The target was a tetratricopeptide repeat protein from a Planctomycetota bacterium.

Target sequence: MPTIDEIQDLLRKEPGDVFLNYSLAMVQKKEGLDDEALASFDRCIELEPDYIAAWFHKGMFLAALGETEKAKAVLEAGIERARGCGDEHALGEMSEFLATLHA

Starting nanobody (VHH), numbered sequentially along the chain: QVQLAETGGGLVQPGGARTLSCAASESISKIDIMGWYRQAPGKPRELVAEIIRNGYISYGDSLKGRFTISRDNAANTVNLQMNNLAPEDTALYYCNAYAVRSTGEEEYWGQGTQVTVSS

Computed backbone of the complex, before any changes:
């Protein structure tokens, strides 16, 4: 797996690659770069609104940061995207997580 | 689940060439990184080569000039061309795949195929 620096080098050549932006978000999240990670998830969603992994992981990350209402909104939007794509597995996974936030 | 099947291993003479092939049970266009690793006896597993879906290729140290990775979308395989083989290339060669799925990341390994370079 590439490092943050390697991902950023690749993104200079292909800034619209959704996988590279998602990978950057996940590594930034792991490194504690919270604002940067959220921005990278948002870039994924801008590039491919049906990239369900970005919705789900952004939602879970927001919840972990204590941003519960933002997490709910992101998950609800991601669920609608999963429904539109027919991705029943992702729809179910996000719905179960969202339910834990209402408790 | 992605299943990976390696072929092309075997015994080869020094200076010889060999192509390893990795067939995936899913379209390789939906896999984000595919690559080859190797493990010689008593050594850690090491990267040989990998290719990202967008076409970027990375090689392990000092392998670039002798080894070439490529995708064959028609055959749904990722291939490793190995040239000028030497005894130090003797190893179990593994195919690896990494994919981002809607609920998380998944990593898959093949069973491995043995390449043995005789003296």
């Amino acid at each position: 797996m590439p490092t943050i620096d390697e991902i950023q080098d690749l993104l200079r050549k292909e800034p619209g690659d959704v996988f590279l932006n998602y990978s950057l978000a996940m590594v930034q999240k792991k490194e504690g770069l919270d604002d940067e990670a959220l921005a990278s998830f948002d870039r994924c969603i801008e590039l491919e609104p049906d990239y369900i992994a970005a919705w789900f992981h952004k939602g879970m990350f927001l919840a972990a940061l204590g941003e519960t209402e933002k997490a709910k909104a992101v998950l609800e939007a991601g669920i609608e995207r999963a429904r539109g794509c027919g991705d029943e597995h992702a729809l179910g996974e996000m719905s179960e997580f969202l339910a834990t936030l209402h408790a | 689940q992605v299943q990976l099947a390696e072929t092309g291993g075997g015994l080869v003479q020094p200076g010889g060439a060999r192509t390893l092939s990795c067939a995936a049970s899913e379209s390789i266009s939906k896999i984000d990184i595919m690559g080859w690793y190797r493990q010689a006896p008593g050594k850690p597993r090491e990267l040989v080569a990998e290719i990202i879906r967008n076409g970027y290729i990375s090689y392990g140290d000092s392998l670039k000039g002798r080894f070439t990775i490529s995708r064959d979308n028609a055959a749904n395989t990722v291939n490793l061309q190995m040239n000028n083989l030497a005894p130090e290339d003797t190893a179990l060669y593994y195919c690896n795949a990494y994919a981002v799925r809607s609920t998380g990341e998944e990593e898959y390994w093949g069973q491995g195929t043995q390449v043995t370079v005789s003296s």

All structures and effects on binding described here were computed by a prediction model, and none was measured in the laboratory.

## Variant 1

Two mutations were made in the binder's CDR3: Y to R at position 98 and S to Y at position 102. Y98 had rested against target M1 and F19, while S102 had touched target I52 and hydrogen-bonded to target D87. In the prediction, the pair seemed to hurt binding severely, and the starting design remained the running best.

The model found no reliable binding pose. Arginine may have suited the nonpolar M1 and F19 poorly, or tyrosine may have been too large for the serine's site.

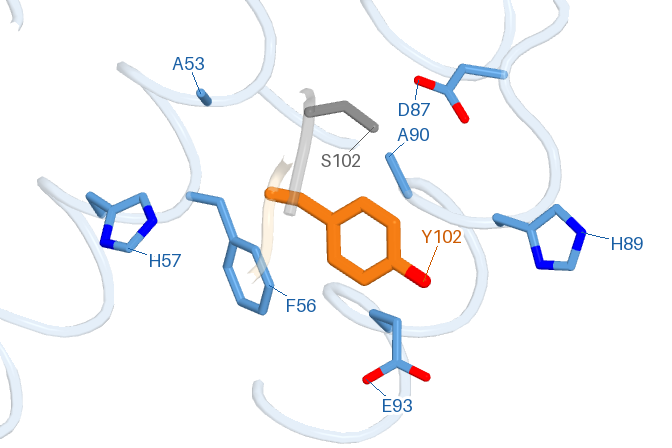
S to Y at binder position 102, with the old side chain in gray, the new one in orange and target residues, including F56, H57 and D87, in blue. In every panel, a dashed line is a polar contact in that particular model; the text follows the consensus of the predictions, so the two can differ.

## Variant 2

This variant combined S to T at position 58 with Y to V at position 98. Binder S58, in CDR2, had no steady contact with the target, whereas Y98 lay against target M1 and F19. What the mutations produced was much weaker predicted binding, and neither was kept.

No dependable complex emerged. The change at 98 was the likelier cause because only it altered a contacting residue, although the two were not tested separately.

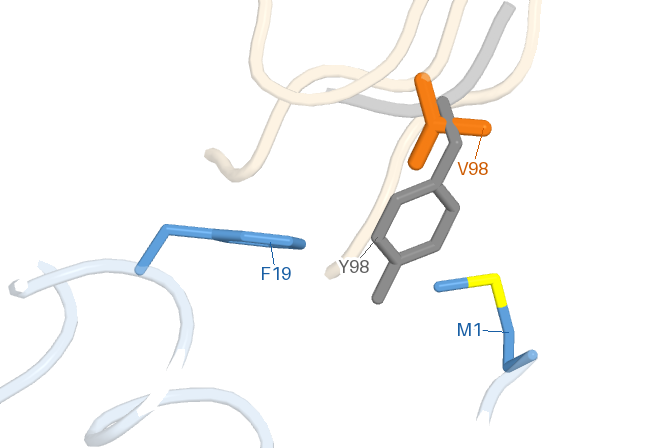
Y to V at binder position 98, beside target M1 and F19.

## Variant 3

CDR2 received R to E at position 53 and N to P at position 54. Binder R53 had made no lasting contact, and N54 had only grazed target E14, D17 and L20. Against the running best, the variant was predicted to bind far more weakly and was discarded.

Its placement on the target was uncertain. Glutamate could have been repelled by the acidic E14 and D17, and proline could have distorted the loop by restricting its backbone.

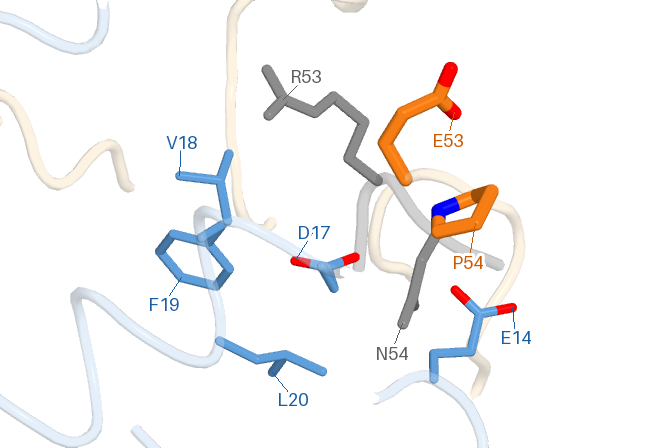
R to E at binder position 53 and N to P at position 54, with the variant laid onto the earlier pose near target E14, D17 and L20.

## Variant 4

The mutations were R to Q at position 53 and T to D at position 103. Binder R53 lacked a steady partner, while T103 sat against target F56, H89, A90 and E93. Together they appeared to do great harm to modelled binding and were dropped.

The model did not settle on a pose. One plausible reason was that aspartate removed threonine's methyl group and put a negative charge next to target E93.

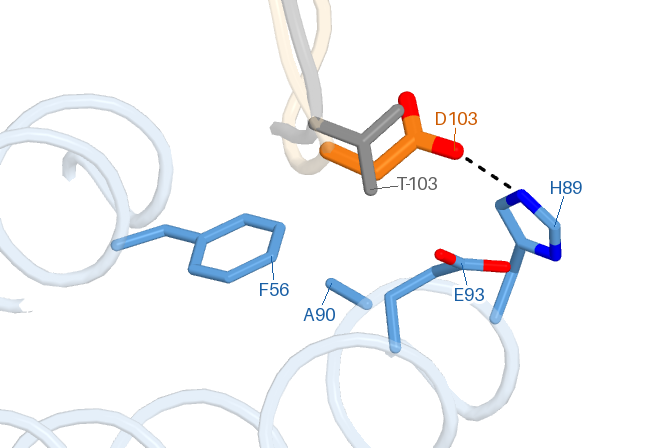
T to D at binder position 103, among target F56, H89, A90 and E93.

## Variant 5

A single mutation, R to Y at position 53, replaced the same uncommitted binder arginine. The result was essentially unaltered predicted binding, so R53 stayed.

Y53 hydrogen-bonded to target D17 and leaned on target F19. These added contacts did not explain the lack of a gain. The tolerance for losing arginine did suggest that the accompanying mutations mattered in variants 3 and 4, though glutamate and glutamine need not behave like tyrosine.

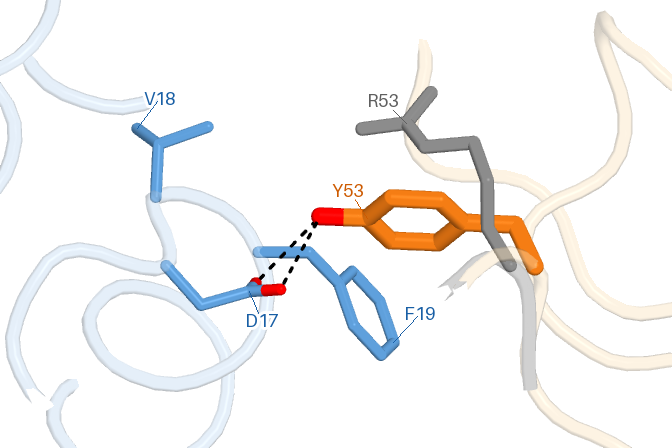
R to Y at binder position 53, with target D17, V18 and F19.

## Variant 6

Y to R at position 56 was paired with S to T at position 102. Binder Y56, in CDR2, had contacted target L10 and K13, and S102 had met target I52 and D87. Relative to the running best, the variant was expected to bind much more weakly and was set aside.

No trustworthy pose was obtained. Arginine may have been repelled by target K13, or threonine's extra methyl group may have disturbed the hydrogen bond to D87.

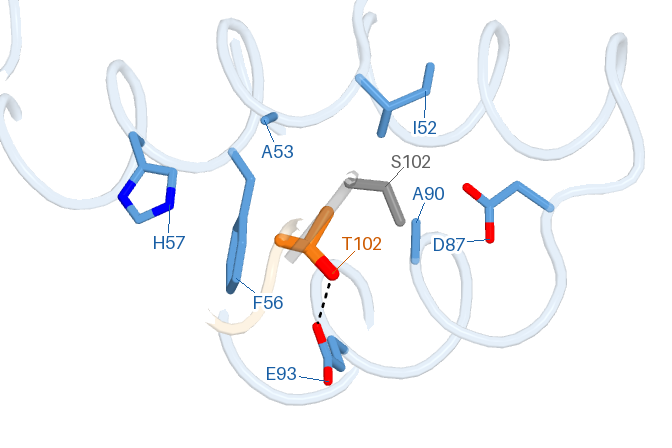
S to T at binder position 102, near target I52, A53 and D87.

## Variant 7

This variant carried I to W at position 52 and V to L at position 100. Binder I52 had touched target F19, and V100 had nestled among target F19, Y22 and Y51. The combination seemed to damage predicted binding badly and was not adopted.

The binder could not be placed with any certainty. Both mutations added bulk around F19, so crowding by either was possible.

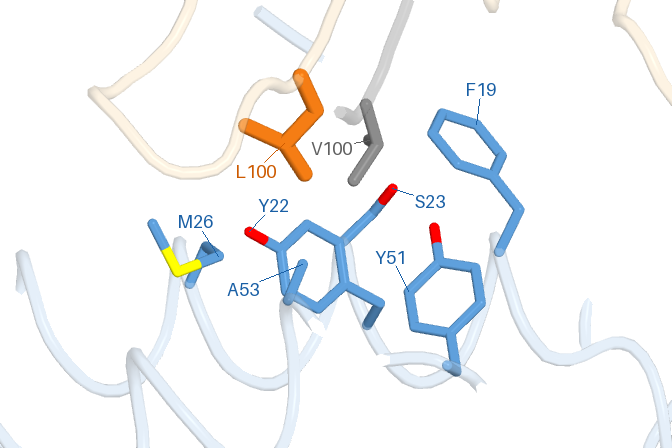
V to L at binder position 100, facing target F19, Y22 and Y51.

## Variant 8

Two binder tyrosines were changed: Y to V at position 56 and Y to Q at position 98. Y56 had lain against target L10 and K13, and Y98 against target M1 and F19. What this pair produced was tighter predicted binding, and the variant became the running best.

V56 contacted target K13 and E14, while Q98 had no consistent partner. Binder D32 gained packing and a hydrogen bond with target Y51, and binder I52 reached target L20. Meanwhile, binder I33 lost target M1, and binder S102 lost target I52 and D87. The benefit may have come from this redistribution of contacts, and it could not be assigned to either mutation from this variant alone.

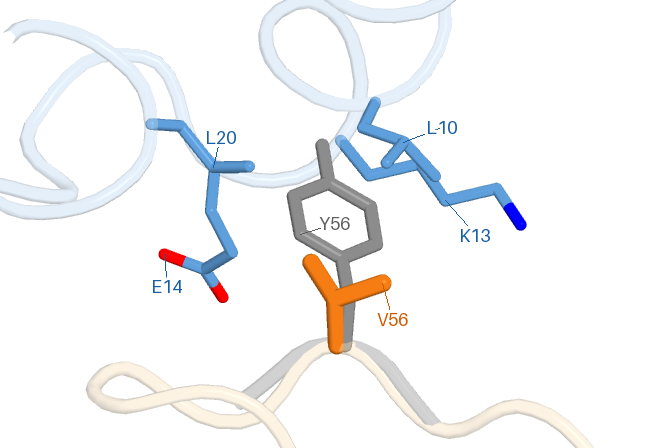
Y to V at binder position 56, with the old binder laid onto the new pose beside target L10, K13 and E14.

## Variant 9

V to Y at position 56 restored the original tyrosine while retaining Q98. Binder V56 had been touching target K13 and E14. Compared with the running best, the variant was predicted to bind far more weakly, and V56 was retained.

There was no well-defined pose. Glutamine at 98 thus appeared insufficient for the preceding gain, which depended on valine at 56. The larger ring perhaps fitted that binding arrangement poorly.

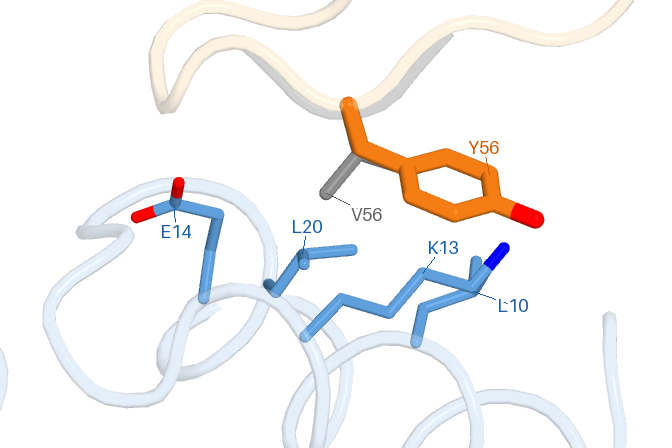
V to Y at binder position 56, with the variant laid onto the earlier pose near target L10, K13 and E14.

## Variant 10

I to W at position 52 was combined with V to Y at position 56. In the running best, binder I52 touched target L20, and V56 touched target K13 and E14. The pair seemed to help binding in the prediction, and both mutations were carried forward.

The pose shifted. W52 spread across target P2, F19, L20 and S23, and Y56 now met target P2 and L10. Binder S102 regained its hydrogen bond to target D87 and formed a backbone-to-backbone one with target A53, while binder T103 gained a backbone hydrogen bond to target H57. Binder D32 lost target Y51, and binder R53 lost a contact with target V18.

Only W52 distinguished this design from variant 9, so tryptophan accounted for that difference. Its broad ring probably covered the largely nonpolar patch better and favored a pose that accommodated Y56. In hindsight, variant 7 may have suffered from L100, or from still carrying Y98.

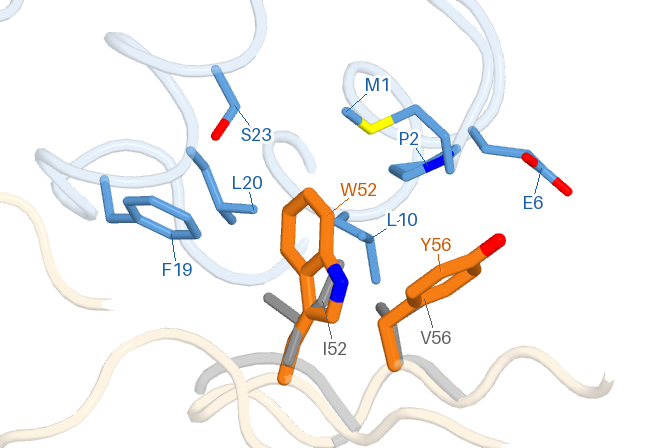
I to W at binder position 52 and V to Y at position 56, with the old binder laid onto the new pose near target P2, L10, F19, L20 and S23.

## Variant 11

The mutations were D to F at position 32 and V to A at position 100. Binder D32, in CDR1, had rested on target F19, and V100 on target F19, Y22 and Y51. They yielded much weaker computed binding, leaving the running best unchanged.

No credible complex was modelled. Alanine may have left a gap among the aromatic rings, or phenylalanine may have crowded F19.

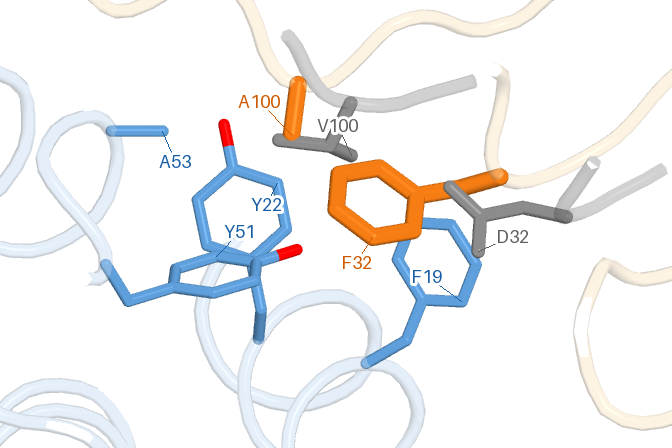
D to F at binder position 32 and V to A at position 100, with target F19, Y22 and Y51.

## Variant 12

W to N at position 52 accompanied T to F at position 103. Binder W52 had covered target P2, F19, L20 and S23. T103 had fitted against target F56, A90 and E93, with a hydrogen bond to E93 and a backbone one to H57. Set against the running best, the variant was predicted to bind far less tightly and was rejected.

The pose was unresolved. Asparagine presumably gave up much of tryptophan's nonpolar surface, while phenylalanine added bulk and lacked threonine's hydroxyl. Either could have been enough.

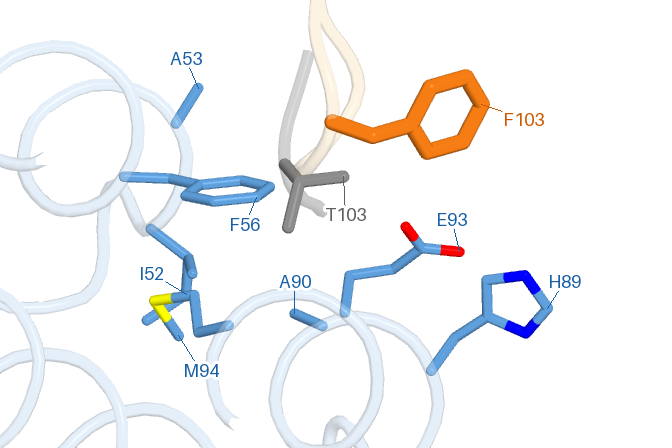
T to F at binder position 103, among target F56, H89, A90 and E93.

## Variant 13

The sole mutation was N to V at position 54, where the binder's asparagine had touched target L20. It appeared to help predicted binding, and the variant became the running best.

V54 kept the contact with L20, and the neighboring binder R53 formed a salt bridge with target D17. Valine was probably a better partner for leucine than a polar amide, and it may also have positioned the loop for the charge pair.

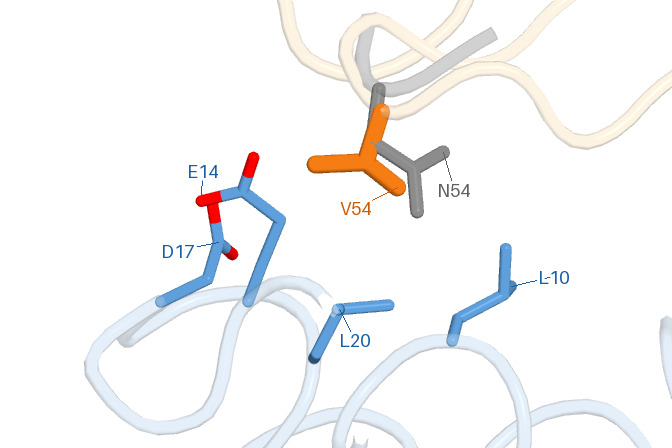
N to V at binder position 54, near target D17 and L20.

## Variant 14

V to W at position 100 enlarged the binder residue seated among target F19, Y22 and Y51. What it produced was far weaker modelled binding, so valine was kept.

The model offered no firm placement. As a single mutation, this tied the loss to position 100, where the aromatic cluster probably had too little room for tryptophan.

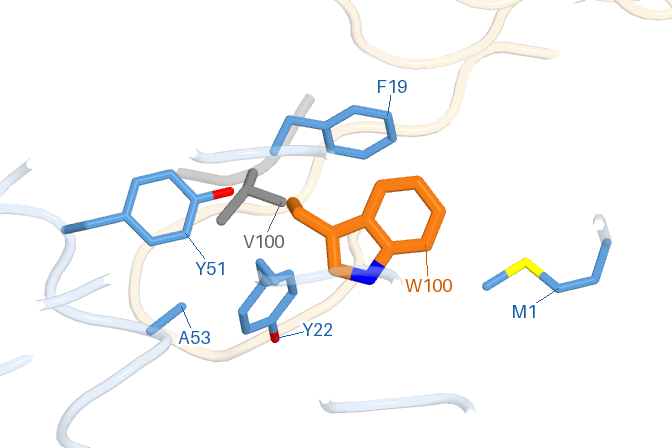
V to W at binder position 100, facing target F19, Y22 and Y51.

## Variant 15

This variant combined D to Y at position 32 with Y to D at position 56. Binder D32 had contacted target F19, and Y56 had contacted target P2 and L10. Its predicted binding fell far below that of the running best, and it was not retained.

No reliable contacts could be read. A charged aspartate was likely a poor match for proline and leucine, and an aromatic ring at 32 may again have caused crowding.

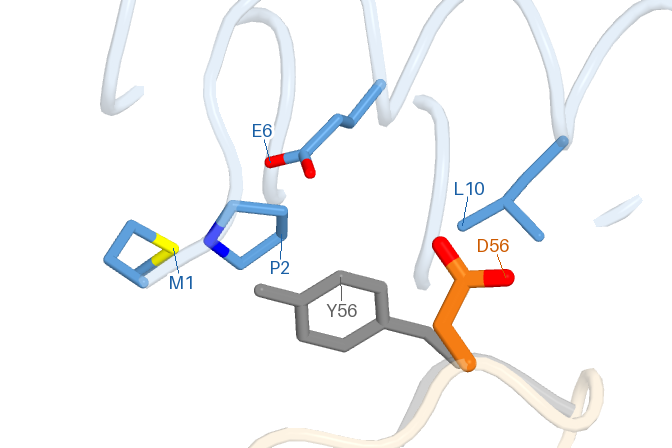
Y to D at binder position 56, with the variant laid onto the earlier pose near target P2, E6 and L10.

## Variant 16

Y to G at position 56 was made together with V to L at position 100. Binder Y56 had lain on target P2 and L10, and V100 on target F19, Y22 and Y51. The pair seemed to hurt computed binding greatly, and the running best stood.

The binding mode was undetermined. Glycine removed the side chain at 56, and leucine may have been too long at 100, although it was never tested alone.

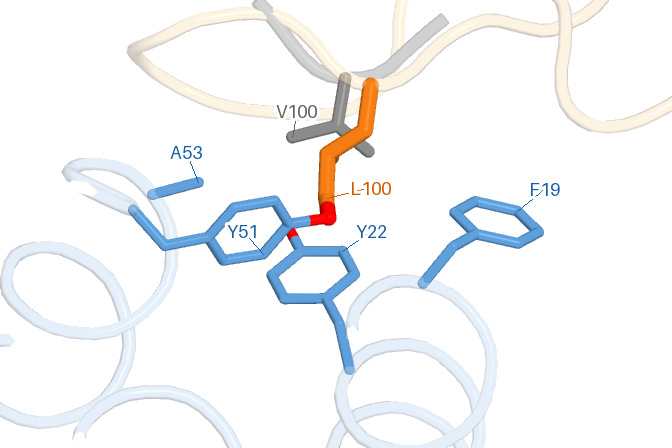
V to L at binder position 100, with target F19, Y22, Y51 and A53.

## Final design and target preferences

The best design overall was variant 13, which had a well-defined modelled interface and was predicted to bind far better than the start. It carried I to W at position 52, N to V at position 54 and Y to Q at position 98, with position 56 having returned to tyrosine.

Final sequence: QVQLAETGGGLVQPGGARTLSCAASESISKIDIMGWYRQAPGKPRELVAEIWRVGYISYGDSLKGRFTISRDNAANTVNLQMNNLAPEDTALYYCNAQAVRSTGEEEYWGQGTQVTVSS

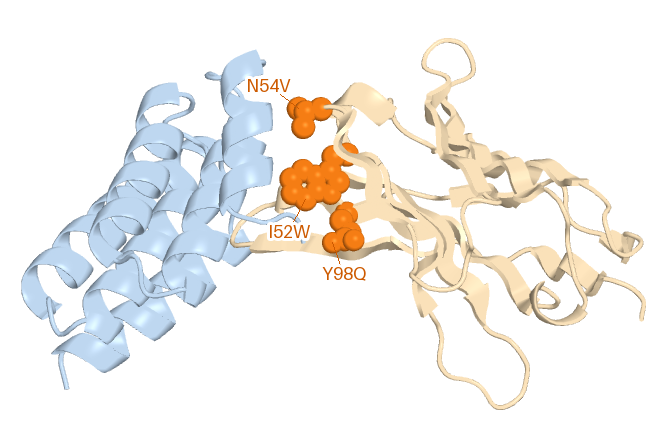
The whole final complex, with the target in pale blue, the binder in pale orange and the side chains that differ from the start as orange spheres.

The predictions favored nonpolar coverage of target F19 and L20, with a broad aromatic at binder position 52 and a small hydrophobic residue at 54. Binder D32 and I33 also lay against F19. Binder R53 paired with target D17, although tyrosine had served about equally well in the starting design. The preference at 56 depended on context: with Q98 present, valine suited the I52 binder, while tyrosine worked alongside W52, against target P2 and L10. Position 98 did not need to contact the target in the final arrangement.

In CDR3, the predictions favored compact side chains: valine at 100 among target F19, Y22 and Y51, serine at 102 bonding to target A53 and D87, and threonine at 103 against target F56, H57, A90 and E93. The clearest thing to avoid was tryptophan at 100. Variants with leucine or alanine at 100, aromatics at 32, asparagine at 52, proline at 54, charge or glycine at 56, larger residues at 102, or aspartate or phenylalanine at 103 were also disfavored, but each of these came with a second mutation, so its individual cost remained uncertain.